Nanobody variants against a PqqD family protein from Parvimonas

The target, a Parvimonas PqqD family protein or one domain of it: MNDIAFIKPQSFLSWQILEDRVIIKNEKDQSYFEFKDTGFEIIRMILCEEVNIRLIVDRISKIYNVDFNVLLSDVEEFLSNLIKDKLVYI

The starting nanobody, numbered sequentially along its chain: DVQLVESGGGLVQPGGSLRLSCAASGRTFSSDTMGWFRQAPGKAREFVVAIYPRGSKADAVSLEGRFTISRDNAKNTVYLQINSLRPEDTAVYYCASSDKGPLGLPNPSSDYIYWGQGTLVTVSS

Here is the predicted structure of the unmutated complex.
Amino acid sequence: MNDIAFIKPQSFLSWQILEDRVIIKNEKDQSYFEFKDTGFEIIRMILCEEVNIRLIVDRISKIYNVDFNVLLSDVEEFLSNLIKDKLVYI
Amino acid sequence: DVQLVESGGGLVQPGGSLRLSCAASGRTFSSDTMGWFRQAPGKAREFVVAIYPRGSKADAVSLEGRFTISRDNAKNTVYLQINSLRPEDTAVYYCASSDKGPLGLPNPSSDYIYWGQGTLVTVSS
Repeated sequence: MNDIAFIKPQSFLSWQILEDRVIIKNEKDQSYFEFKDTGFEIIRMILCEEVNIRLIVDRISKIYNVDFNVLLSDVEEFLSNLIKDKLVYI
Repeated sequence: DVQLVESGGGLVQPGGSLRLSCAASGRTFSSDTMGWFRQAPGKAREFVVAIYPRGSKADAVSLEGRFTISRDNAKNTVYLQINSLRPEDTAVYYCASSDKGPLGLPNPSSDYIYWGQGTLVTVSS
């Protein structure tokens, strides 16, 4: 995965950022997605900032002590699922 | 048939140490990511530590390294060592497992499929 490309939300989304979660609605098909815990942190960064994988991994590593290669793999899989669900693009 | 059973909770003084155990049965968990979570009264459940199938570990930076997970695959058991206990560590501690292989960070809590019933740790003078 290109680790310097910015990850952007799809233009047809609406969302609500709550205290402990983000709820995303796809306005094209009315589907809903909910993100808590680490997914909440990652989605909030994507929706509120211009971030790439390197920035995401750096930010998460300040919250959790974990091996870099394990963290990178987990972040890449999470992002791939977001792309598959049509929530973000690179 | 699958069970995770935590034990070892109790009342401890601030600055003390405690070791929790999580005995697993009904399947082998050596290929699972195992984690400990806790829930203080009136608060959301939070991640404490995890151990991946290959032995790598993750912990929350905010807990300052006071929590250590270990795994004994021969006994199908996971342990949580808690040191330098503080009153804010008072919570019900849960053992949980995820069968998704190397995904070990606290992704959305839905990634952990099996949960124990919890063991209460109270830190009080």

All structures and binding outcomes here were computed rather than measured.

1. Modeling suggested that, upon A58I/P102N/N107T, the binder gained affinity, making this variant the current lead. In CDR2, Ala58 had rested against the target's Val66, and the larger isoleucine also reached Tyr64. In CDR3, Pro102 had only grazed the target's Asp74, whereas Asn102 hydrogen-bonded to Glu77. Asn107 had brushed the target's Asp37 and Thr38; Thr107 bonded to Thr38 and leaned on Tyr64. The pose also shifted, and no single mutation could be credited.

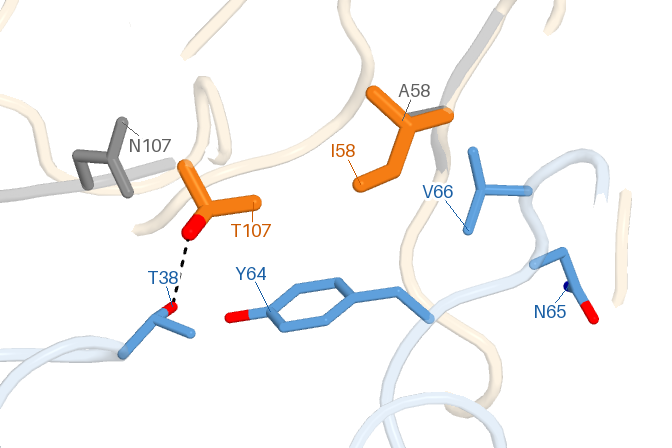
N107T and A58I near the target's Thr38, Tyr64 and Val66, with the old binder laid onto the new pose, old side chains gray, new ones orange and target residues blue. The close-ups each come from a single predicted structure, whose polar contacts are dashed; some don't hold up in repeat predictions, and the text doesn't count them.

2. Our model suggested that Y52D/D59A/N102L/P106V severely hindered recognition, leaving no reliable pose. Tyr52 had lain against the target's Val70 and hydrogen-bonded to Asp74, an acid that would probably repel an aspartate. Ala59 and Leu102 could not make their predecessors' side-chain bonds to the target's Asn65 and Glu77. Pro106 had made little contact.

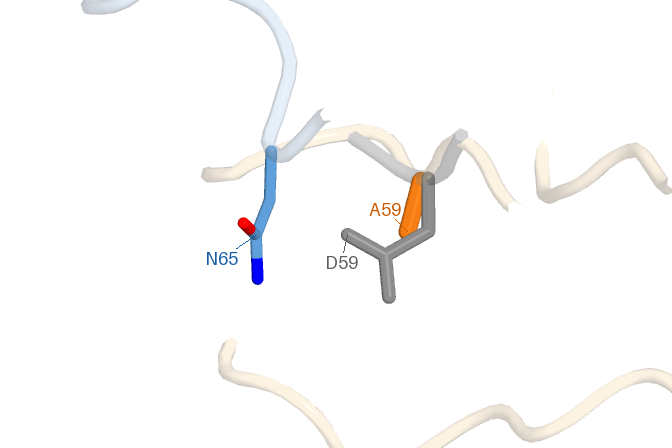
D59A beside the target's Asn65.

3. What Y52L/I58L/D59N did, basically, was cut predicted binding sharply, and the binder could not be placed with confidence. Leu52 lacked the hydroxyl for the target's Asp74, Leu58 changed the branching that had fitted against Tyr64 and Val66, and Asn59 removed the charge facing Asn65. Any of these might have unsettled CDR2.

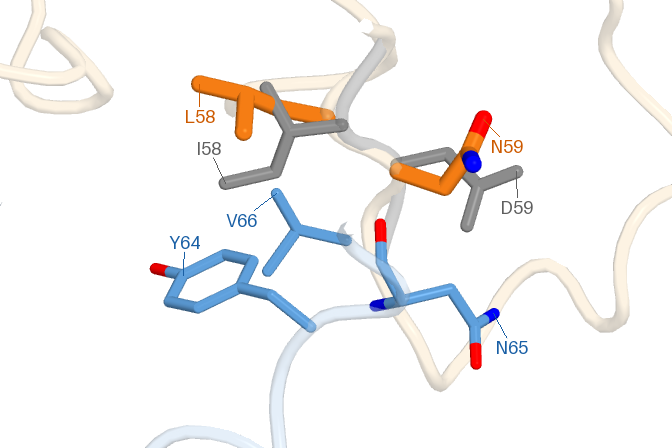
D59N and I58L, laid onto the earlier pose, near the target's Tyr64, Asn65 and Val66.

4. Following S56L/I58F/N102R/L105K, the binder was predicted to bind far more weakly, with no dependable pose. Leu105 had nestled against the target's Thr38 and Asp74, and lysine may have been costly to bury there, even near an acid. The other mutations added bulk beside the target's Val70, Tyr64 and Glu77.

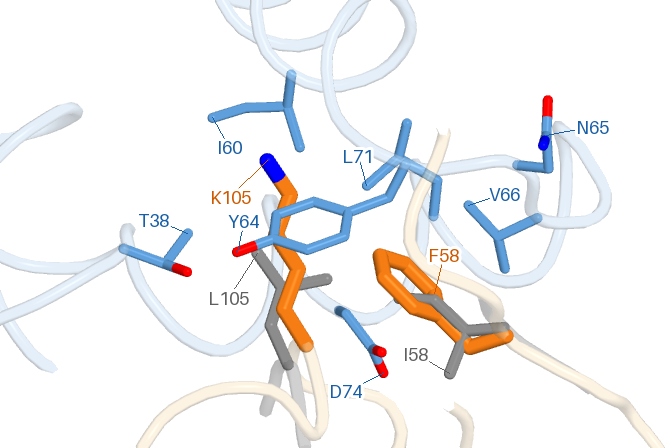
L105K and I58F, laid onto the earlier pose, near the target's Thr38, Tyr64, Val66 and Asp74.

5. Under S56G/S110T, modeled binding was much worse, and the docking became uncertain. Ser56 in CDR2 had only skimmed the target's Val70, and Ser110 in CDR3 had no lasting contact, so the contacts did not explain the loss.

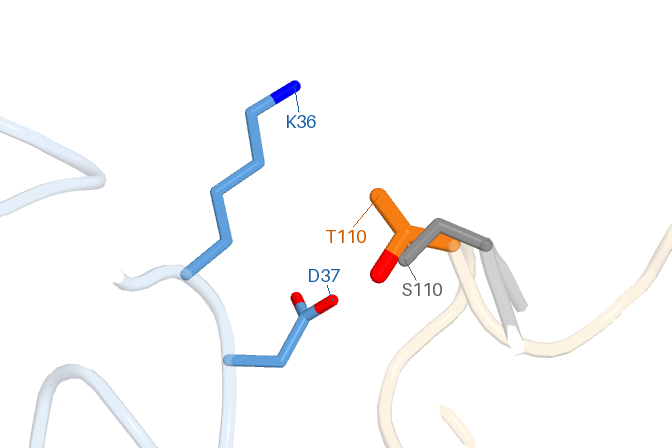
S110T near the target's Lys36 and Asp37.

6. Modeling suggested that, upon D59T/N102D/L105M, the binder lost much of its affinity. Thr59 kept the main-chain pairing with the target's Asn65 but lost aspartate's additional hydrogen bond and packing. Asp102 let go of the target's Glu77, plausibly through charge repulsion. Met105 kept leucine's contacts, and framework Val61 newly met the target's Asn65, so the lost polar interactions were the likelier cause.

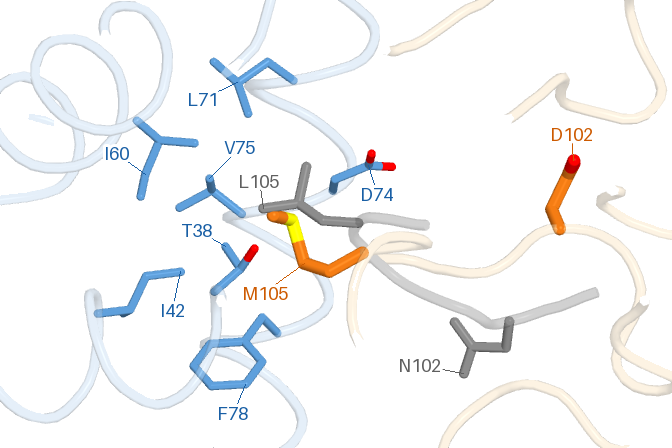
L105M and N102D near the target's Thr38, Asp74 and Phe78.

7. Our model suggested that Y52W/I58L greatly hindered recognition, and it found no convincing arrangement. Tryptophan kept position 52 aromatic but probably could not reproduce tyrosine's hydrogen bond to the target's Asp74. Leu58 may also have fitted the target's Tyr64 and Val66 less well than isoleucine.

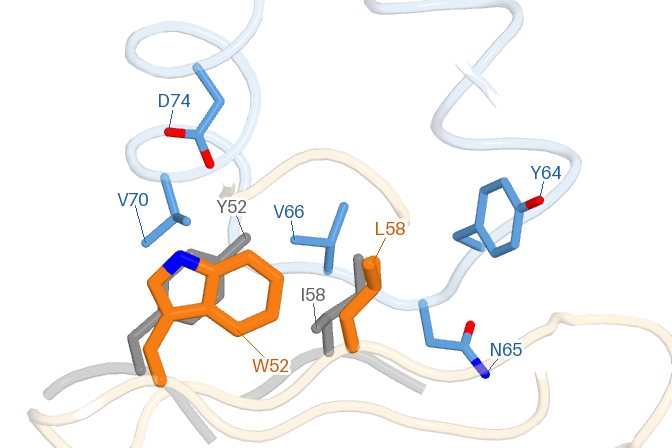
I58L and Y52W near the target's Tyr64, Val66, Val70 and Asp74.

8. What G101P/G104F/P108S did, basically, was boost predicted binding, and this variant became the current lead. Gly104 had hardly reached the target, but Phe104 settled against its Thr38, Ile42, Asp74, Val75 and Phe78, a largely hydrophobic patch between helices that suits an aromatic ring. Ser108 kept proline's contact with the target's Asp37 and added a hydrogen bond, while position 101 stayed clear of the interface. The binder's Leu105 moved from Asp74 toward Ile60, and its Thr107 bonded to Tyr64. Covering the patch probably helped, though it was not tested alone.

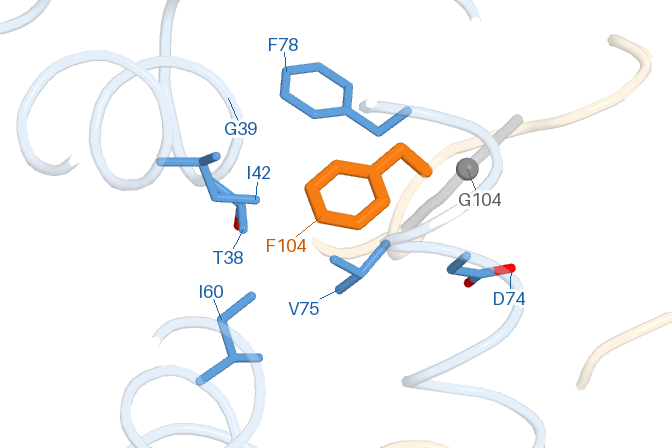
G104F among the target's Thr38, Ile42, Val75 and Phe78.

9. Following K57W/D59W/L105N, the binder was expected to bind far more weakly, and its position was unresolved. Lys57 had only brushed the target's loop around Val66. Trp59 put a bulky ring where aspartate had bonded to the target's Asn65, and Asn105 brought a polar amide to where leucine had met Thr38, Ile60 and Leu71, both plausible mismatches.

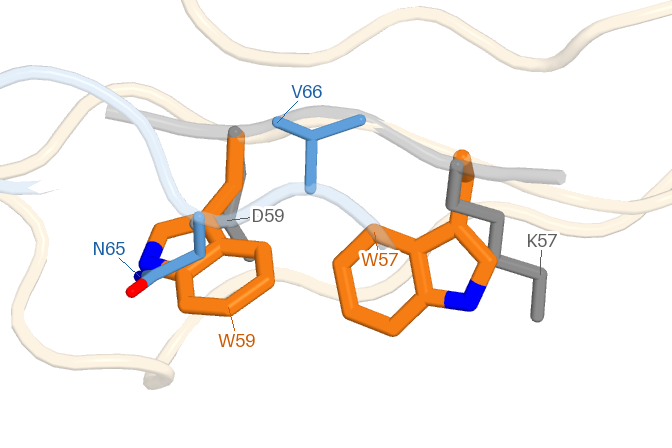
D59W and K57W, laid onto the earlier pose, near the target's Asn65 and Val66.

10. Under K57T/L105W, predicted binding was better, and this variant became the current lead. Thr57 stayed as peripheral as lysine. Trp105 gave up leucine's contacts with the target's Ile60 and Leu71 and took over the hydrophobic patch, from which Phe104 partly withdrew. The binder's Leu103 now reached Phe78 and Asn81, and its Ser108 bonded to the backbone of Thr38. This reseating of CDR3 seemed the likelier source of the gain.

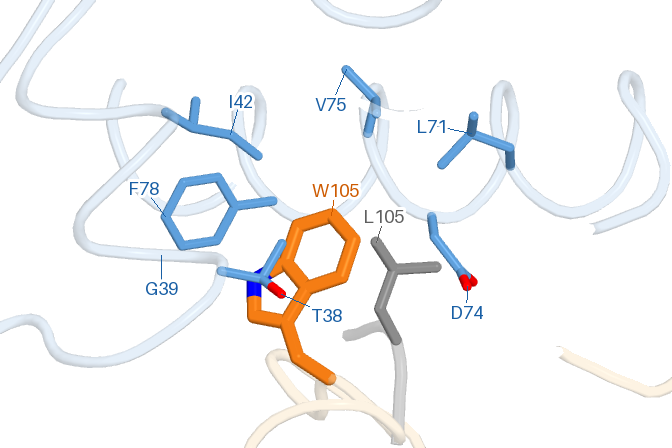
L105W among the target's Thr38, Ile42, Val75 and Phe78.

11. Modeling suggested that, upon Y52F/S56P/T57N/S110G, the binder lost a great deal of affinity, along with any trustworthy pose. Phe52 lacked the hydroxyl that had bonded to the target's Asp74. The other positions had made only glancing contacts, although Pro56 and Gly110 could have altered the shapes of their loops.

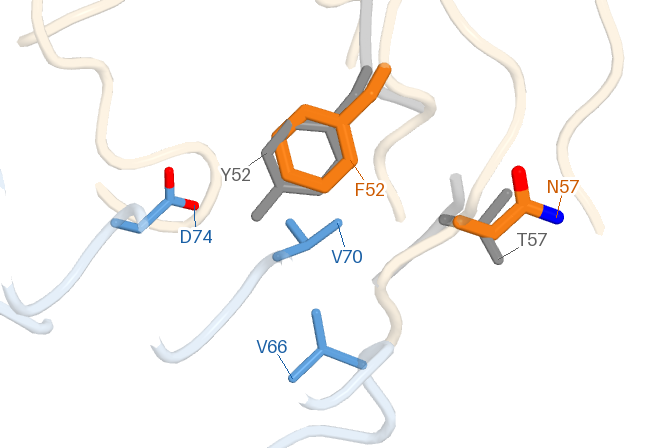
Y52F and T57N near the target's Val66, Val70 and Asp74.

12. Our model suggested that I58Y/N102H/W105F/S109N enhanced recognition, making this variant the current lead. Tyr58 kept isoleucine's packing against the target's Tyr64 and Val66 and added a hydrogen bond to Asp74. Asn102 had by then drifted from the target's Glu77, whereas His102 bonded to both Asp74 and Glu77. Phe105 covered the same patch as tryptophan. Asn109 lost serine's backbone bond with the target's Asp37, and Leu103 left Phe78 and Asn81, but the new bonds to the acids plausibly outweighed this.

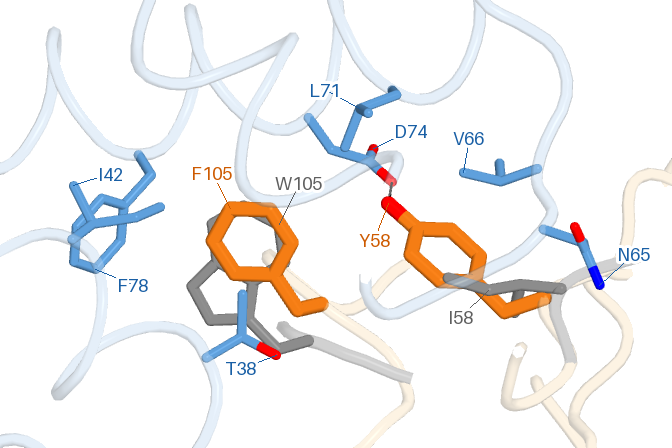
W105F and I58Y near the target's Thr38, Ile42, Val66, Asp74 and Phe78.

13. What Y58I/H102S/F104G/F105P did, basically, was reduce predicted binding. Ile58 and Ser102 lost the hydrogen bonds to the target's acids. Gly104 gave up phenylalanine's packing on the target's Glu77, Phe78 and Asn81, and Pro105 retained Thr38 and Asp74 but fell short of Ile42, Val75 and Phe78. The smaller side chains apparently left too much of this surface uncovered.

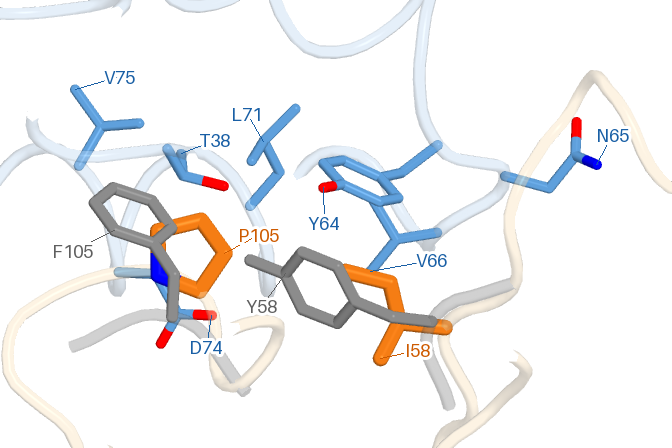
F105P and Y58I near the target's Thr38, Tyr64, Val66, Asp74 and Val75.

14. Following Y58F/F105Y, the binder was predicted to bind much more weakly and could not be reliably docked. One mutation removed the hydroxyl bonded to the target's Asp74. The other added a hydroxyl at the hydrophobic patch, where it may have lacked a partner. Their effects could not be separated.

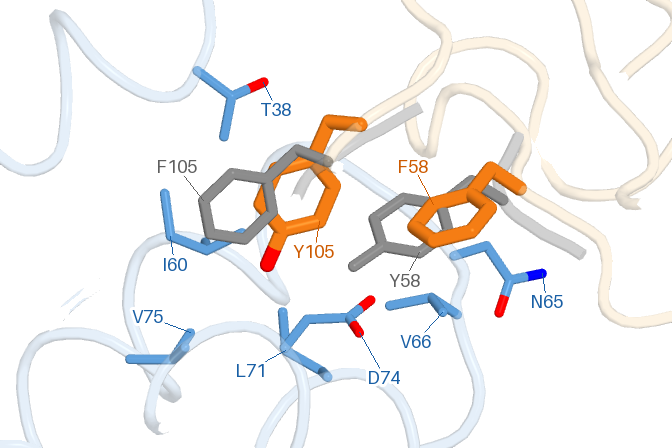
F105Y and Y58F near the target's Thr38, Val66, Asp74 and Val75.

15. Under Y52L/Y58F/D59E/S108R, modeled binding was far worse, with no well-defined complex. Both CDR2 hydroxyls that had engaged the target's Asp74 were gone. Glu59 may have been too long for the target's Asn65, and Arg108, despite its complementary charge, too large for serine's place against Asp37.

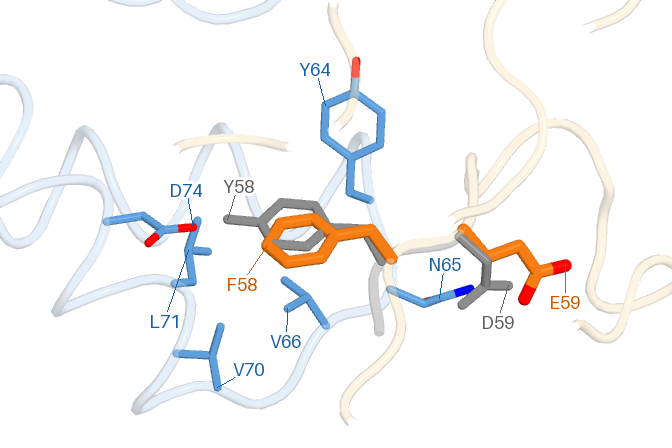
Y58F and D59E near the target's Tyr64, Asn65, Val66 and Asp74.

16. Modeling suggested that, upon Y58F/L103F, the binder lost substantial affinity. Phe58 still lay against the target's Tyr64 and Val66 but could not bond to Asp74. Leu103 had grazed that acid, and Phe103 found no stable contact. The binder's His102 also lost its bond to Glu77, and its Val61 slipped off Asn65. The missing hydroxyl probably mattered in this setting, although earlier leads had managed with isoleucine and Y58F was never tried alone.

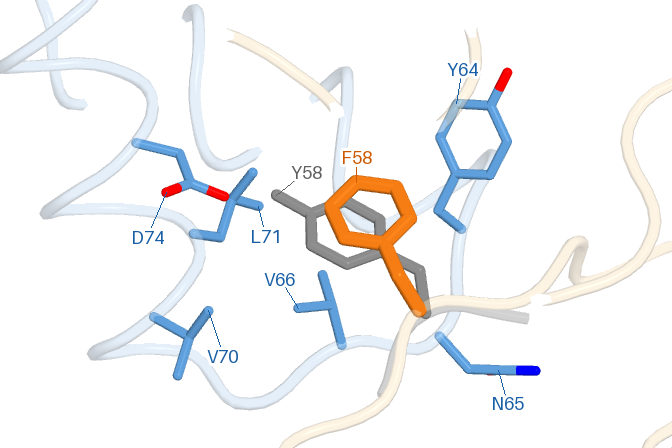
Y58F near the target's Tyr64, Val66 and Asp74.

The best design overall was variant 12, which carried forward the surviving mutations of variants 1, 8 and 10. Its interface was modeled with confidence, and its predicted binding was far better than the starting nanobody's.

Its sequence: DVQLVESGGGLVQPGGSLRLSCAASGRTFSSDTMGWFRQAPGKAREFVVAIYPRGSTYDAVSLEGRFTISRDNAKNTVYLQINSLRPEDTAVYYCASSDKPHLFFPTSNSDYIYWGQGTLVTVSS

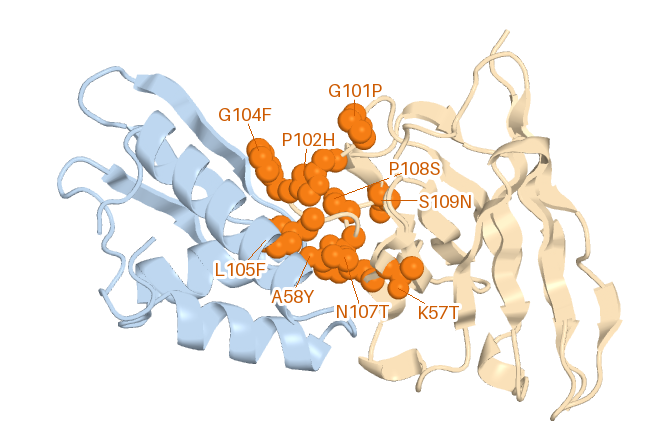
The final complex, with the target pale blue, the binder pale orange and side chains that differ from the start as orange spheres.

The predictions favored a binder that covered the target's Ile42, Val75 and Phe78 with a nonpolar ring, phenylalanine or tryptophan at 105, with Phe104 alongside. They also favored hydrogen-bond donors around the target's acids: Tyr52 and Tyr58 for Asp74, and His102 for both Asp74 and Glu77. The target's loop from Tyr64 to Val66 was best served by Asp59 pairing with Asn65, supported by packing from Tyr58 and framework Phe47 and Val61. Small hydroxyl-bearing side chains, Thr107 and Ser108, suited the target's Thr38 and Asp37.

Since mutations always came in groups, the cautions are inferences. The predictions argued against replacing the binder's Tyr52 or Asp59, even conservatively, removing the hydroxyl of Tyr58, pointing acids at the target's Asp74 or Glu77, and placing small, charged or strongly polar side chains at binder position 105.